# Substitutions in a minibinder against an Actinomycetes NTP pyrophosphohydrolase

The binder covered a surface of an Actinomycetes NTP pyrophosphohydrolase centred on a loop, where a lysine precedes a hydrophobic run of leucine, valine, phenylalanine and proline.

Target sequence: MDPADEVLDVVDRDDRVVGRAPRGEVYRRGLLHRCVFVLARDAEGRVFVHRRTASKLVFPSHYDMFVGGVLGAGEEYADAALREAGEELGVSGLPAPRPLFKFLYEGPGGGWWSYVHEVRCTLPVAPQASEVDWHTWLPQEELDRRVAGGDWAWVPDGLEAYRRLRAFREGGALPGGGPLPGDGARGGTQPAPGS

Starting binder, 78 residues: SSDAITEEEAKEVNEELDMGELMLPMYLANPPFALRLAIKAAEELMAWDERSGFPPDISRRLRAFHAALKTRLAELEQ

Folding the sequences together gives this model.
């Protein structure tokens, strides 16, 4: 199936479904839609990191610490997170990914709600060799070094989601309170200030 | 000759260009080293075009994509 013909839910700035359109139209018109990002951890807490093949025109040889994708029309975030994680890790029988937070990504090409999740994966992974030419379970501290170091090219939306995830976890011990409840529609977490 | 691009290969290049054009605004937000990787990938396809003769529309779109990346890289390195 042509990816441009996949029908997506179109959403407003409060993440409410207001319509449907083919993916190509969504992109051409800059219509808001929905995506999931799933960070997979093994039993040791290492993060699944993968690299796009060098033969891709879009983000060749770029690294990503998330698996995920766009939601189809009528799909819920939790279902999309499980589906995308299973498909991209190449496994079945994953536990339901845990939702952490969502934020509205906005850029020159349009915007999308991005719901960040985490999943434990103790199964052997088998990502498609036609899409991924390298993958590993990377210790958290090494991942942070690679993100900070600048010598790995990261898929941009994954990098943005990761920076927000780090800020979310550092901010989760805010003075006088617990985690930020129920604020996903309003972009409840902010990246940590630079340096 | 036997080096001419096949119909299947041209379809694959067209699909990569379709996706690249859809994602270009996000790609242009990349830092310089990532832009250099994308520029290299475009240049490898351009070299293939030179050897095998892509359909003219595909050839033009590829060069426009490459030029956008090069322009952005030059802006960042000023």
């Amino acid at each position: 199936m042509d990816p441009a013909d996949e029908v997506l839910d179109v959403v407003d700035r409060d993440d409410r479904v207001v319509g449907r359109a083919p993916r190509g139209e969504v992109y051409r018109r800059g219509l808001l839609h929905r995506c999931v990002f799933v960070l997979a951890r093994d039993a040791e807490g290492r993060v699944f990191v993968h690299r796009r093949t060098a033969s891709k025109l879009v983000f060749p040889s770029h690294y990503d610490m998330f698996v995920g994708g766009v939601l189809g029309a009528g799909e819920e975030y939790a279902d999309a997170a499980l589906r995308e994680a299973g498909e991209e890790l190449g496994v079945s029988g994953l536990p339901a990914p845990r939702p952490l937070f969502k934020f509205l990504y906005e850029g020159p090409g349009g915007g999308w709600w991005s719901y960040v999740h985490e999943v434990r994966c103790t199964l052997p992974v088998a990502p498609q060799a036609s899409e991924v030419d390298w993958h590993t379970w990377l210790p958290q501290e090494e991942l942070d070094r690679r993100v900070a170091g600048g010598d790995w090219a990261w898929v941009p939306d994954g990098l943005e989601a990761y920076r927000r995830l780090r800020a979310f976890r550092e901010g989760g011990a805010l003075p006088g309170g617990g985690p930020l409840p129920g604020d996903g529609a309003r972009g409840g977490t902010q990246p940590a200030p630079g340096s | 000759s036997s080096d001419a691009i096949t119909e299947e290969e041209a379809k694959e290049v067209n699909e990569e260009l379709d996706m690249g054009e859809l994602m270009l605004p996000m790609y242009l937000a990349n830092p310089p080293f990532a832009l250099r990787l994308a520029i290299k990938a475009a240049e490898e396809l351009m070299a293939w075009d030179e050897r095998s003769g892509f359909p003219p529309d595909i050839s033009r779109r590829l060069r426009a994509f490459h030029a956008a990346l090069k322009t952005r890289l030059a802006e960042l390195e000023q």

Nothing was measured experimentally; all structures and changes in binding were computed. Each candidate was made from, and compared with, the baseline, meaning the best design so far. Substitutions always refer to the binder.

## Gly20→Gln

Gly20, in helix 1, grazed target Val58. With glutamine, computed binding went down. The binder could not be placed reliably, leaving the cause unclear.

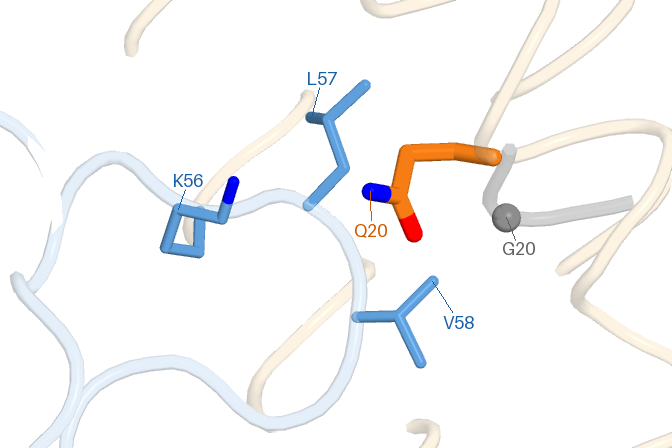
Gly20→Gln (old residue gray, new orange) beside target Lys56, Leu57 and Val58 (blue). Only one of the repeated predictions is pictured each time, with dashes for its possible hydrogen bonds; the text follows the consensus of the predictions, so the two can differ.

## Ala38→Trp

Ala38, in helix 2, lay at the edge of target Pro60. Tryptophan made no appreciable difference in silico, although it reached target Phe59, and was not kept.

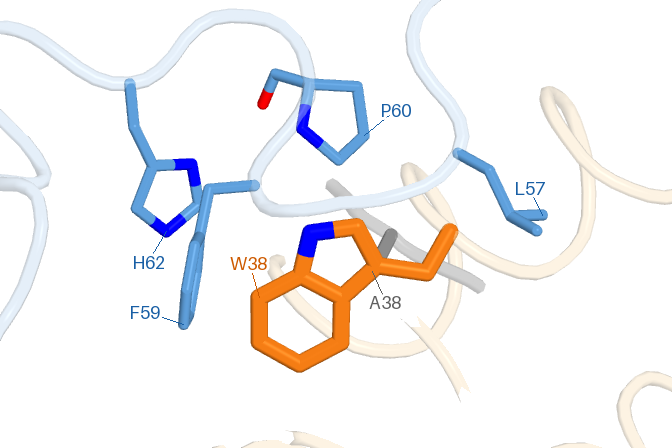
Ala38→Trp with target Phe59 and Pro60.

## Ala42→Gln

Ala42, a turn further along, brushed target Leu57. The candidate underperformed in silico and gave no dependable complex. Glutamine may have been too large here.

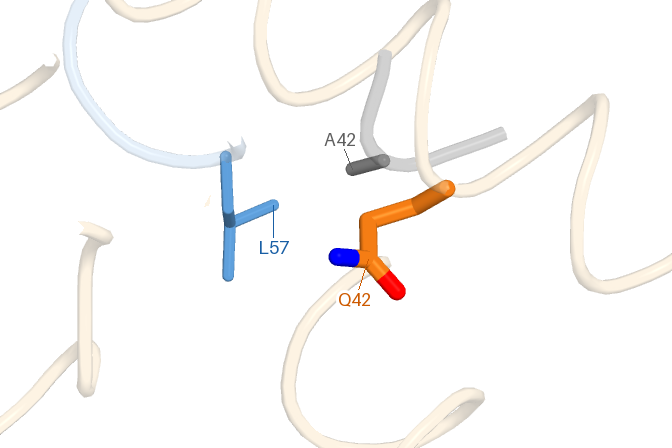
Ala42→Gln overlaid on the baseline pose, near target Leu57.

## Met26→Trp and Ala41→Leu

Met26 in helix 1 rested against target Phe59, and Ala41 in helix 2 against target Pro60. Enlarging both lowered computed binding. The placement was uncertain, and neither substitution could be blamed individually.

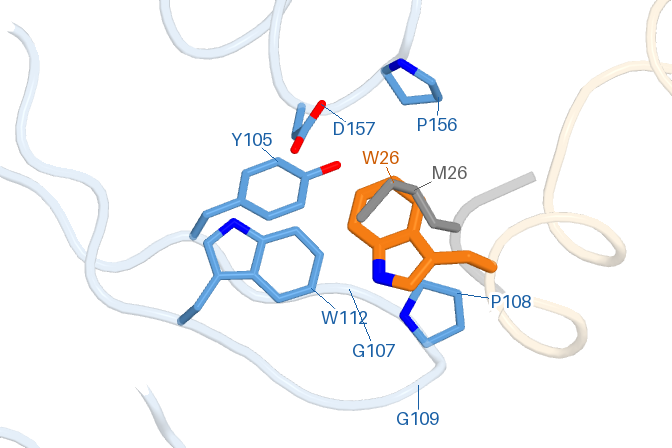
Met26→Trp with target Tyr105, Pro108 and Trp112.

## Glu16→Asp and Gly20→Phe

Glu16, in helix 1, formed a salt bridge with target Lys56 and a hydrogen bond to the target's Leu57 backbone; Gly20 bordered target Val58. Computed binding stayed about level, and the baseline stood. In a shifted pose, both new residues met target Leu57 and Val58, so added hydrophobic contact may have offset the lost polar bonds.

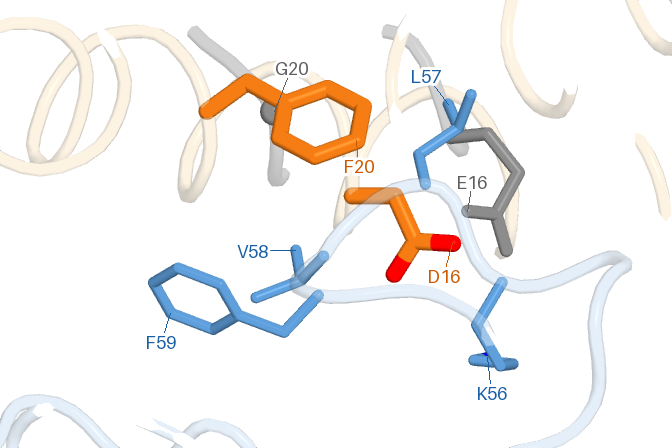
Glu16→Asp and Gly20→Phe with target Lys56 through Phe59.

## Glu16→Trp and Phe33→Tyr

Glu16 engaged target Lys56 and Leu57, while Phe33, in helix 2, leaned on target Ala153. This pair underperformed in silico. No trustworthy structure emerged, though losing glutamate's polar bonds may have contributed.

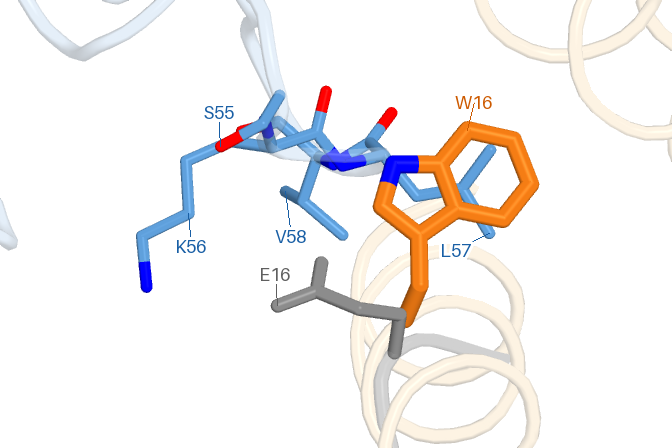
Glu16→Trp overlaid on the baseline pose, with target Ser55 through Val58.

## Glu16→Asp, Leu22→Gly and Phe65→Ile

Glu16 held target Lys56 and Leu57, Leu22 (helix 1) touched target Tyr27, and Phe65 (helix 3) met target Leu57. The candidate roughly matched the baseline in silico and was set aside. Aspartate retained only packing against Leu57, and the other two contacts faded. New contact between binder Met26 and target Tyr105 may have compensated.

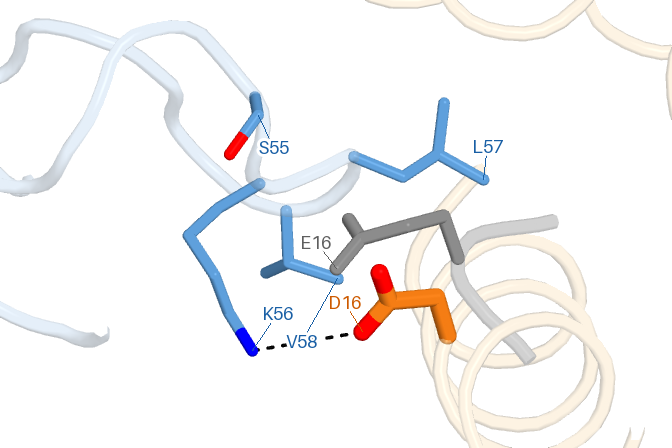
Glu16→Asp with target Ser55 through Val58.

## Glu16→Ile and Phe65→Ile

Both original residues contacted target Leu57, with Glu16 also bridging to target Lys56. Computed binding fell, and the binder's position was unresolved. Since Phe65→Ile had been tolerated in another combination, suspicion rested on Ile16, whose side chain cannot form hydrogen bonds.

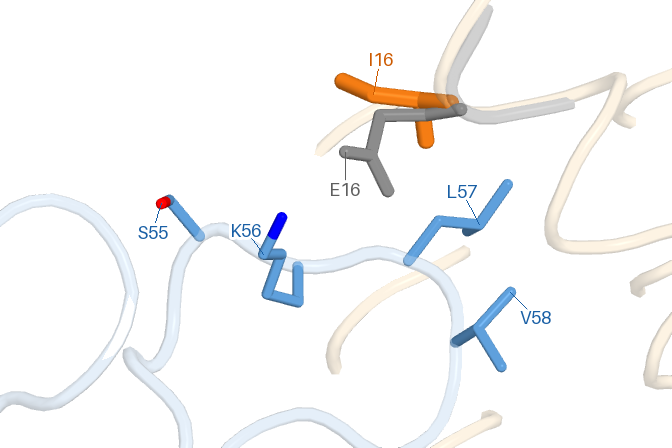
Glu16→Ile overlaid on the baseline pose, with target Ser55 through Val58.

## Glu16→Asn

Here Glu16, the partner of target Lys56 and Leu57, was replaced alone. Computed binding went up sharply, and this candidate became the baseline.

Asparagine hydrogen-bonded to the backbone of both target Ser55 and Leu57 while still lying against Lys56. The binder shifted, bringing its Asp18 and Met19 onto target Pro3 and its Ala41 onto target Ser55. A short amide can both donate and accept hydrogen bonds, which probably suited this backbone well enough to outweigh the lost salt bridge. Aspartate, similar in size but unable to donate, had brought no such gain, although it was tried only in combinations.

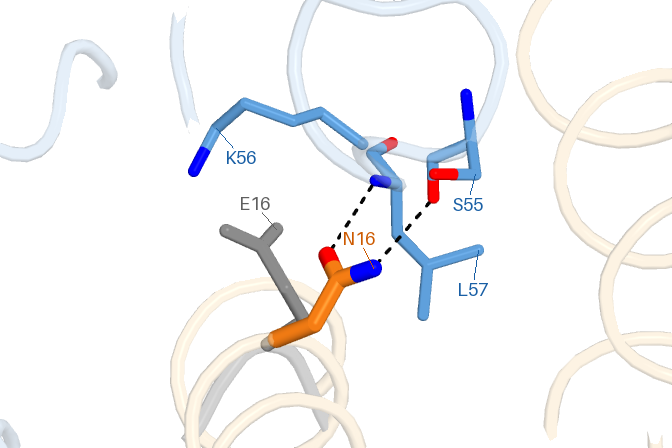
Glu16→Asn with target Ser55, Lys56 and Leu57, the old binder overlaid on the new pose.

## Ala38→Tyr

Ala38 now skimmed target Leu57 and Pro60. Tyrosine underperformed in silico. Its ring lay against Pro60, while binder Leu22 lost target Pro3. Tryptophan had been neutral on the earlier baseline, so size alone did not explain the decline.

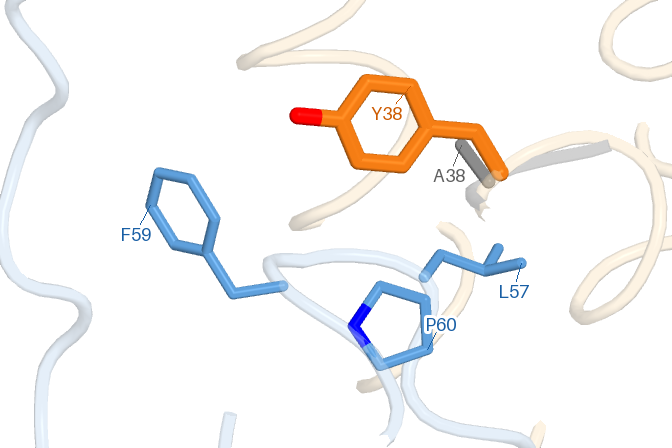
Ala38→Tyr with target Leu57, Phe59 and Pro60.

## Asp18→Glu and Glu44→Ser

Asp18, in helix 1, touched target Pro3 near the likewise negative target Asp2; Glu44, in helix 2, grazed target Ala54 and Ser55. The pair outperformed the baseline in silico, and both were carried forward.

Glu18 contacted Asp2 as well as Pro3, although the like charges remained close, and Ser44 had no persistent partner. Binder Tyr27 and Asn30 settled against target Phe59, while that tyrosine lost its hydrogen bonds to the target backbone. Better packing may have helped, but neither substitution was tested alone.

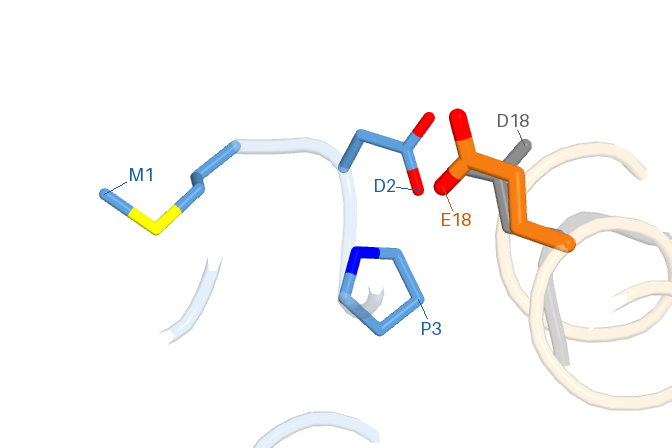
Asp18→Glu with target Met1, Asp2 and Pro3.

## Ala34→Ser

Ala34, in helix 2, just reached target His62. Serine sent computed binding down. It found no stable partner, and binder Leu22 lost target Pro3 and Arg23. Serine's weaker preference for helices offered one possible explanation.

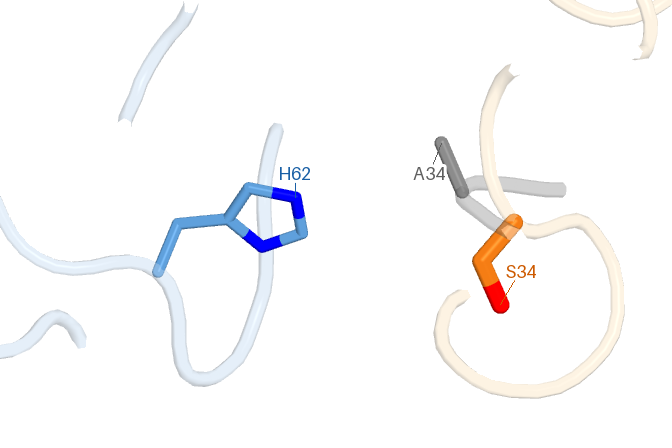
Ala34→Ser with target His62.

## Glu18→Tyr

Glu18 sat against target Asp2 and Pro3. The candidate underperformed in silico by a wide margin. Tyrosine contacted target Pro3 and Ala4 and hydrogen-bonded to the target's Gly24 backbone, but binder Leu22 lost target Pro3, Ala4 and Arg23. The ring apparently gained its contacts at a neighbour's expense.

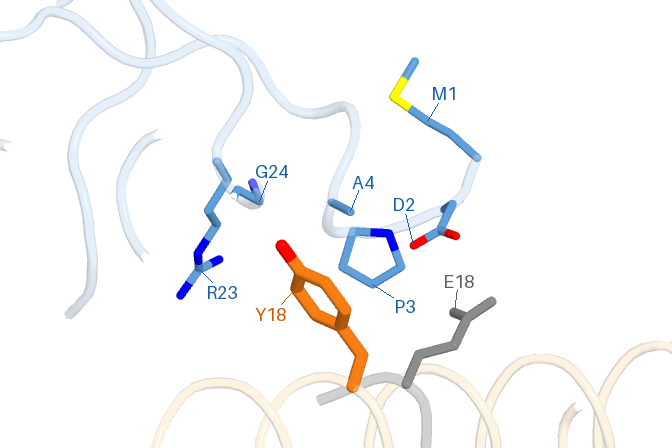
Glu18→Tyr with target Pro3, Ala4, Arg23 and Gly24.

## Leu45→Phe

Leu45, in helix 2, nestled against target Leu57. Computed binding dropped steeply with phenylalanine. The ring still met Leu57, but the binder moved, and its Asn16 lost both the hydrogen bond to target Ser55 and contact with target Lys56. The extra bulk probably levered the asparagine out of place, despite contacts gained elsewhere.

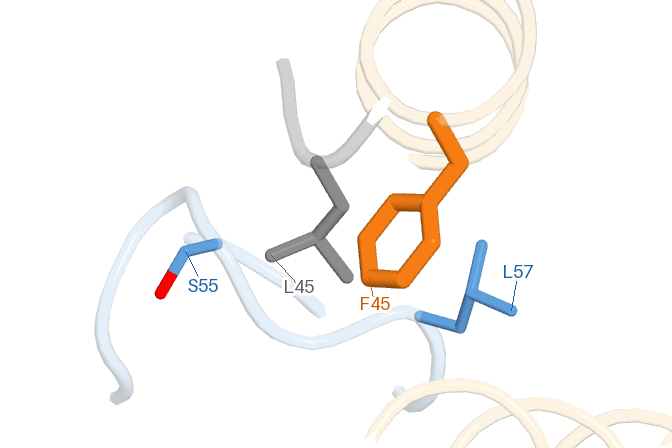
Leu45→Phe with target Ser55 and Leu57.

## Phe33→His, Leu37→Ile and Ala41→Leu

Along helix 2, Phe33 touched target Ala153, Leu37 brushed target Pro60 and His62, and Ala41 met target Ser55 and Pro60. Together the substitutions drove computed binding far down. His33 had no lasting contact, Ile37 rested on Pro60, and Leu41 additionally reached target Lys56 and Leu57. Both candidates containing Leu41 fared worse, suggesting crowding of the loop, though neither isolated it.

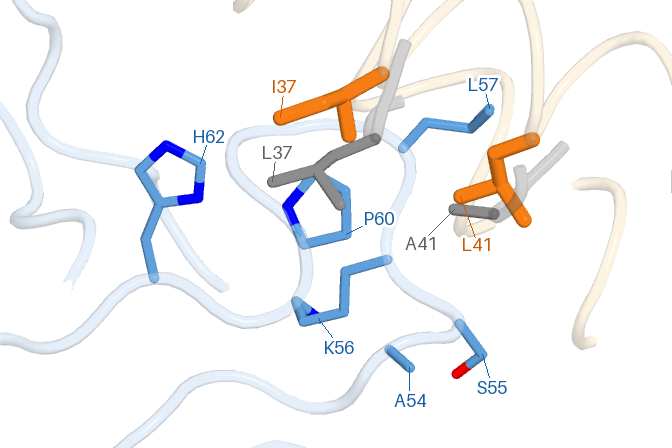
Ala41→Leu and Leu37→Ile with target Ser55, Leu57, Pro60 and His62.

## Tyr27→Ile, Asn30→Gln and Phe33→Lys

Binder Tyr27, in helix 1, covered target Val58 and Phe59; Asn30, in the following loop, also touched Phe59; and Phe33 met target Ala153. Computed binding rose, and all three were kept.

Ile27 retained target Val58 and Gln30 retained target Phe59, while Lys33 hydrogen-bonded to the backbone of target Gly150 and Asp151. Lysine's flexible reach and charged amine suit exposed carbonyls, which may explain the gain. However, helix 1 contacts also rearranged, and no single substitution could be credited.

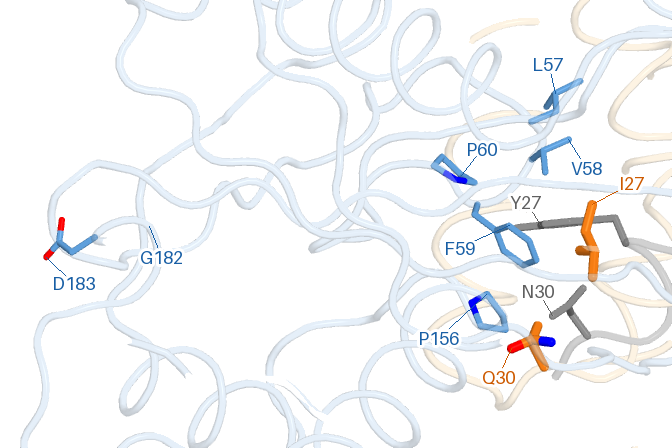
Tyr27→Ile and Asn30→Gln with target Leu57 through Pro60.

## The final design and what the target favors

The best design combined Glu16→Asn, Asp18→Glu, Tyr27→Ile, Asn30→Gln, Phe33→Lys and Glu44→Ser, and far outperformed the start in silico.

Final sequence: SSDAITEEEAKEVNENLEMGELMLPMILAQPPKALRLAIKAAESLMAWDERSGFPPDISRRLRAFHAALKTRLAELEQ

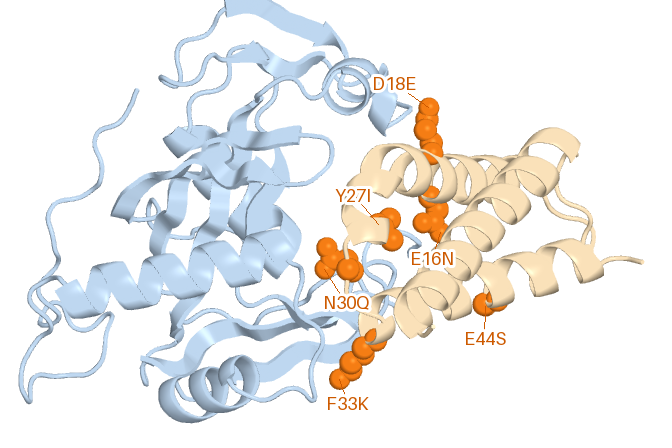
The final complex, with the target pale blue, the binder pale orange and the substituted side chains as orange spheres.

The predictions favored a binder that both hydrogen-bonded to the target's Ser55–Pro60 loop and covered its hydrophobic side chains. The clearest preference was a short, neutral amide at binder position 16. Around it, binder Leu17, Leu45 and Phe65 enclosed target Leu57; binder Met23 and Ile27 covered target Val58; binder Met26 and Gln30 met target Phe59; and binder Ala38 and Ala41 fitted against target Pro60. At the edges, glutamate at binder position 18 and lysine at 33 were favored, though only within combinations.

The predictions disfavored aromatic replacements at binder positions 18 and 45, glutamine at 20 or 42, serine at 34, tyrosine at 38 and, less certainly, hydrophobic residues at 16 and leucine at 41. Added bulk tended to lower computed binding when its new contacts came at the cost of those made by binder Asn16 or Leu22.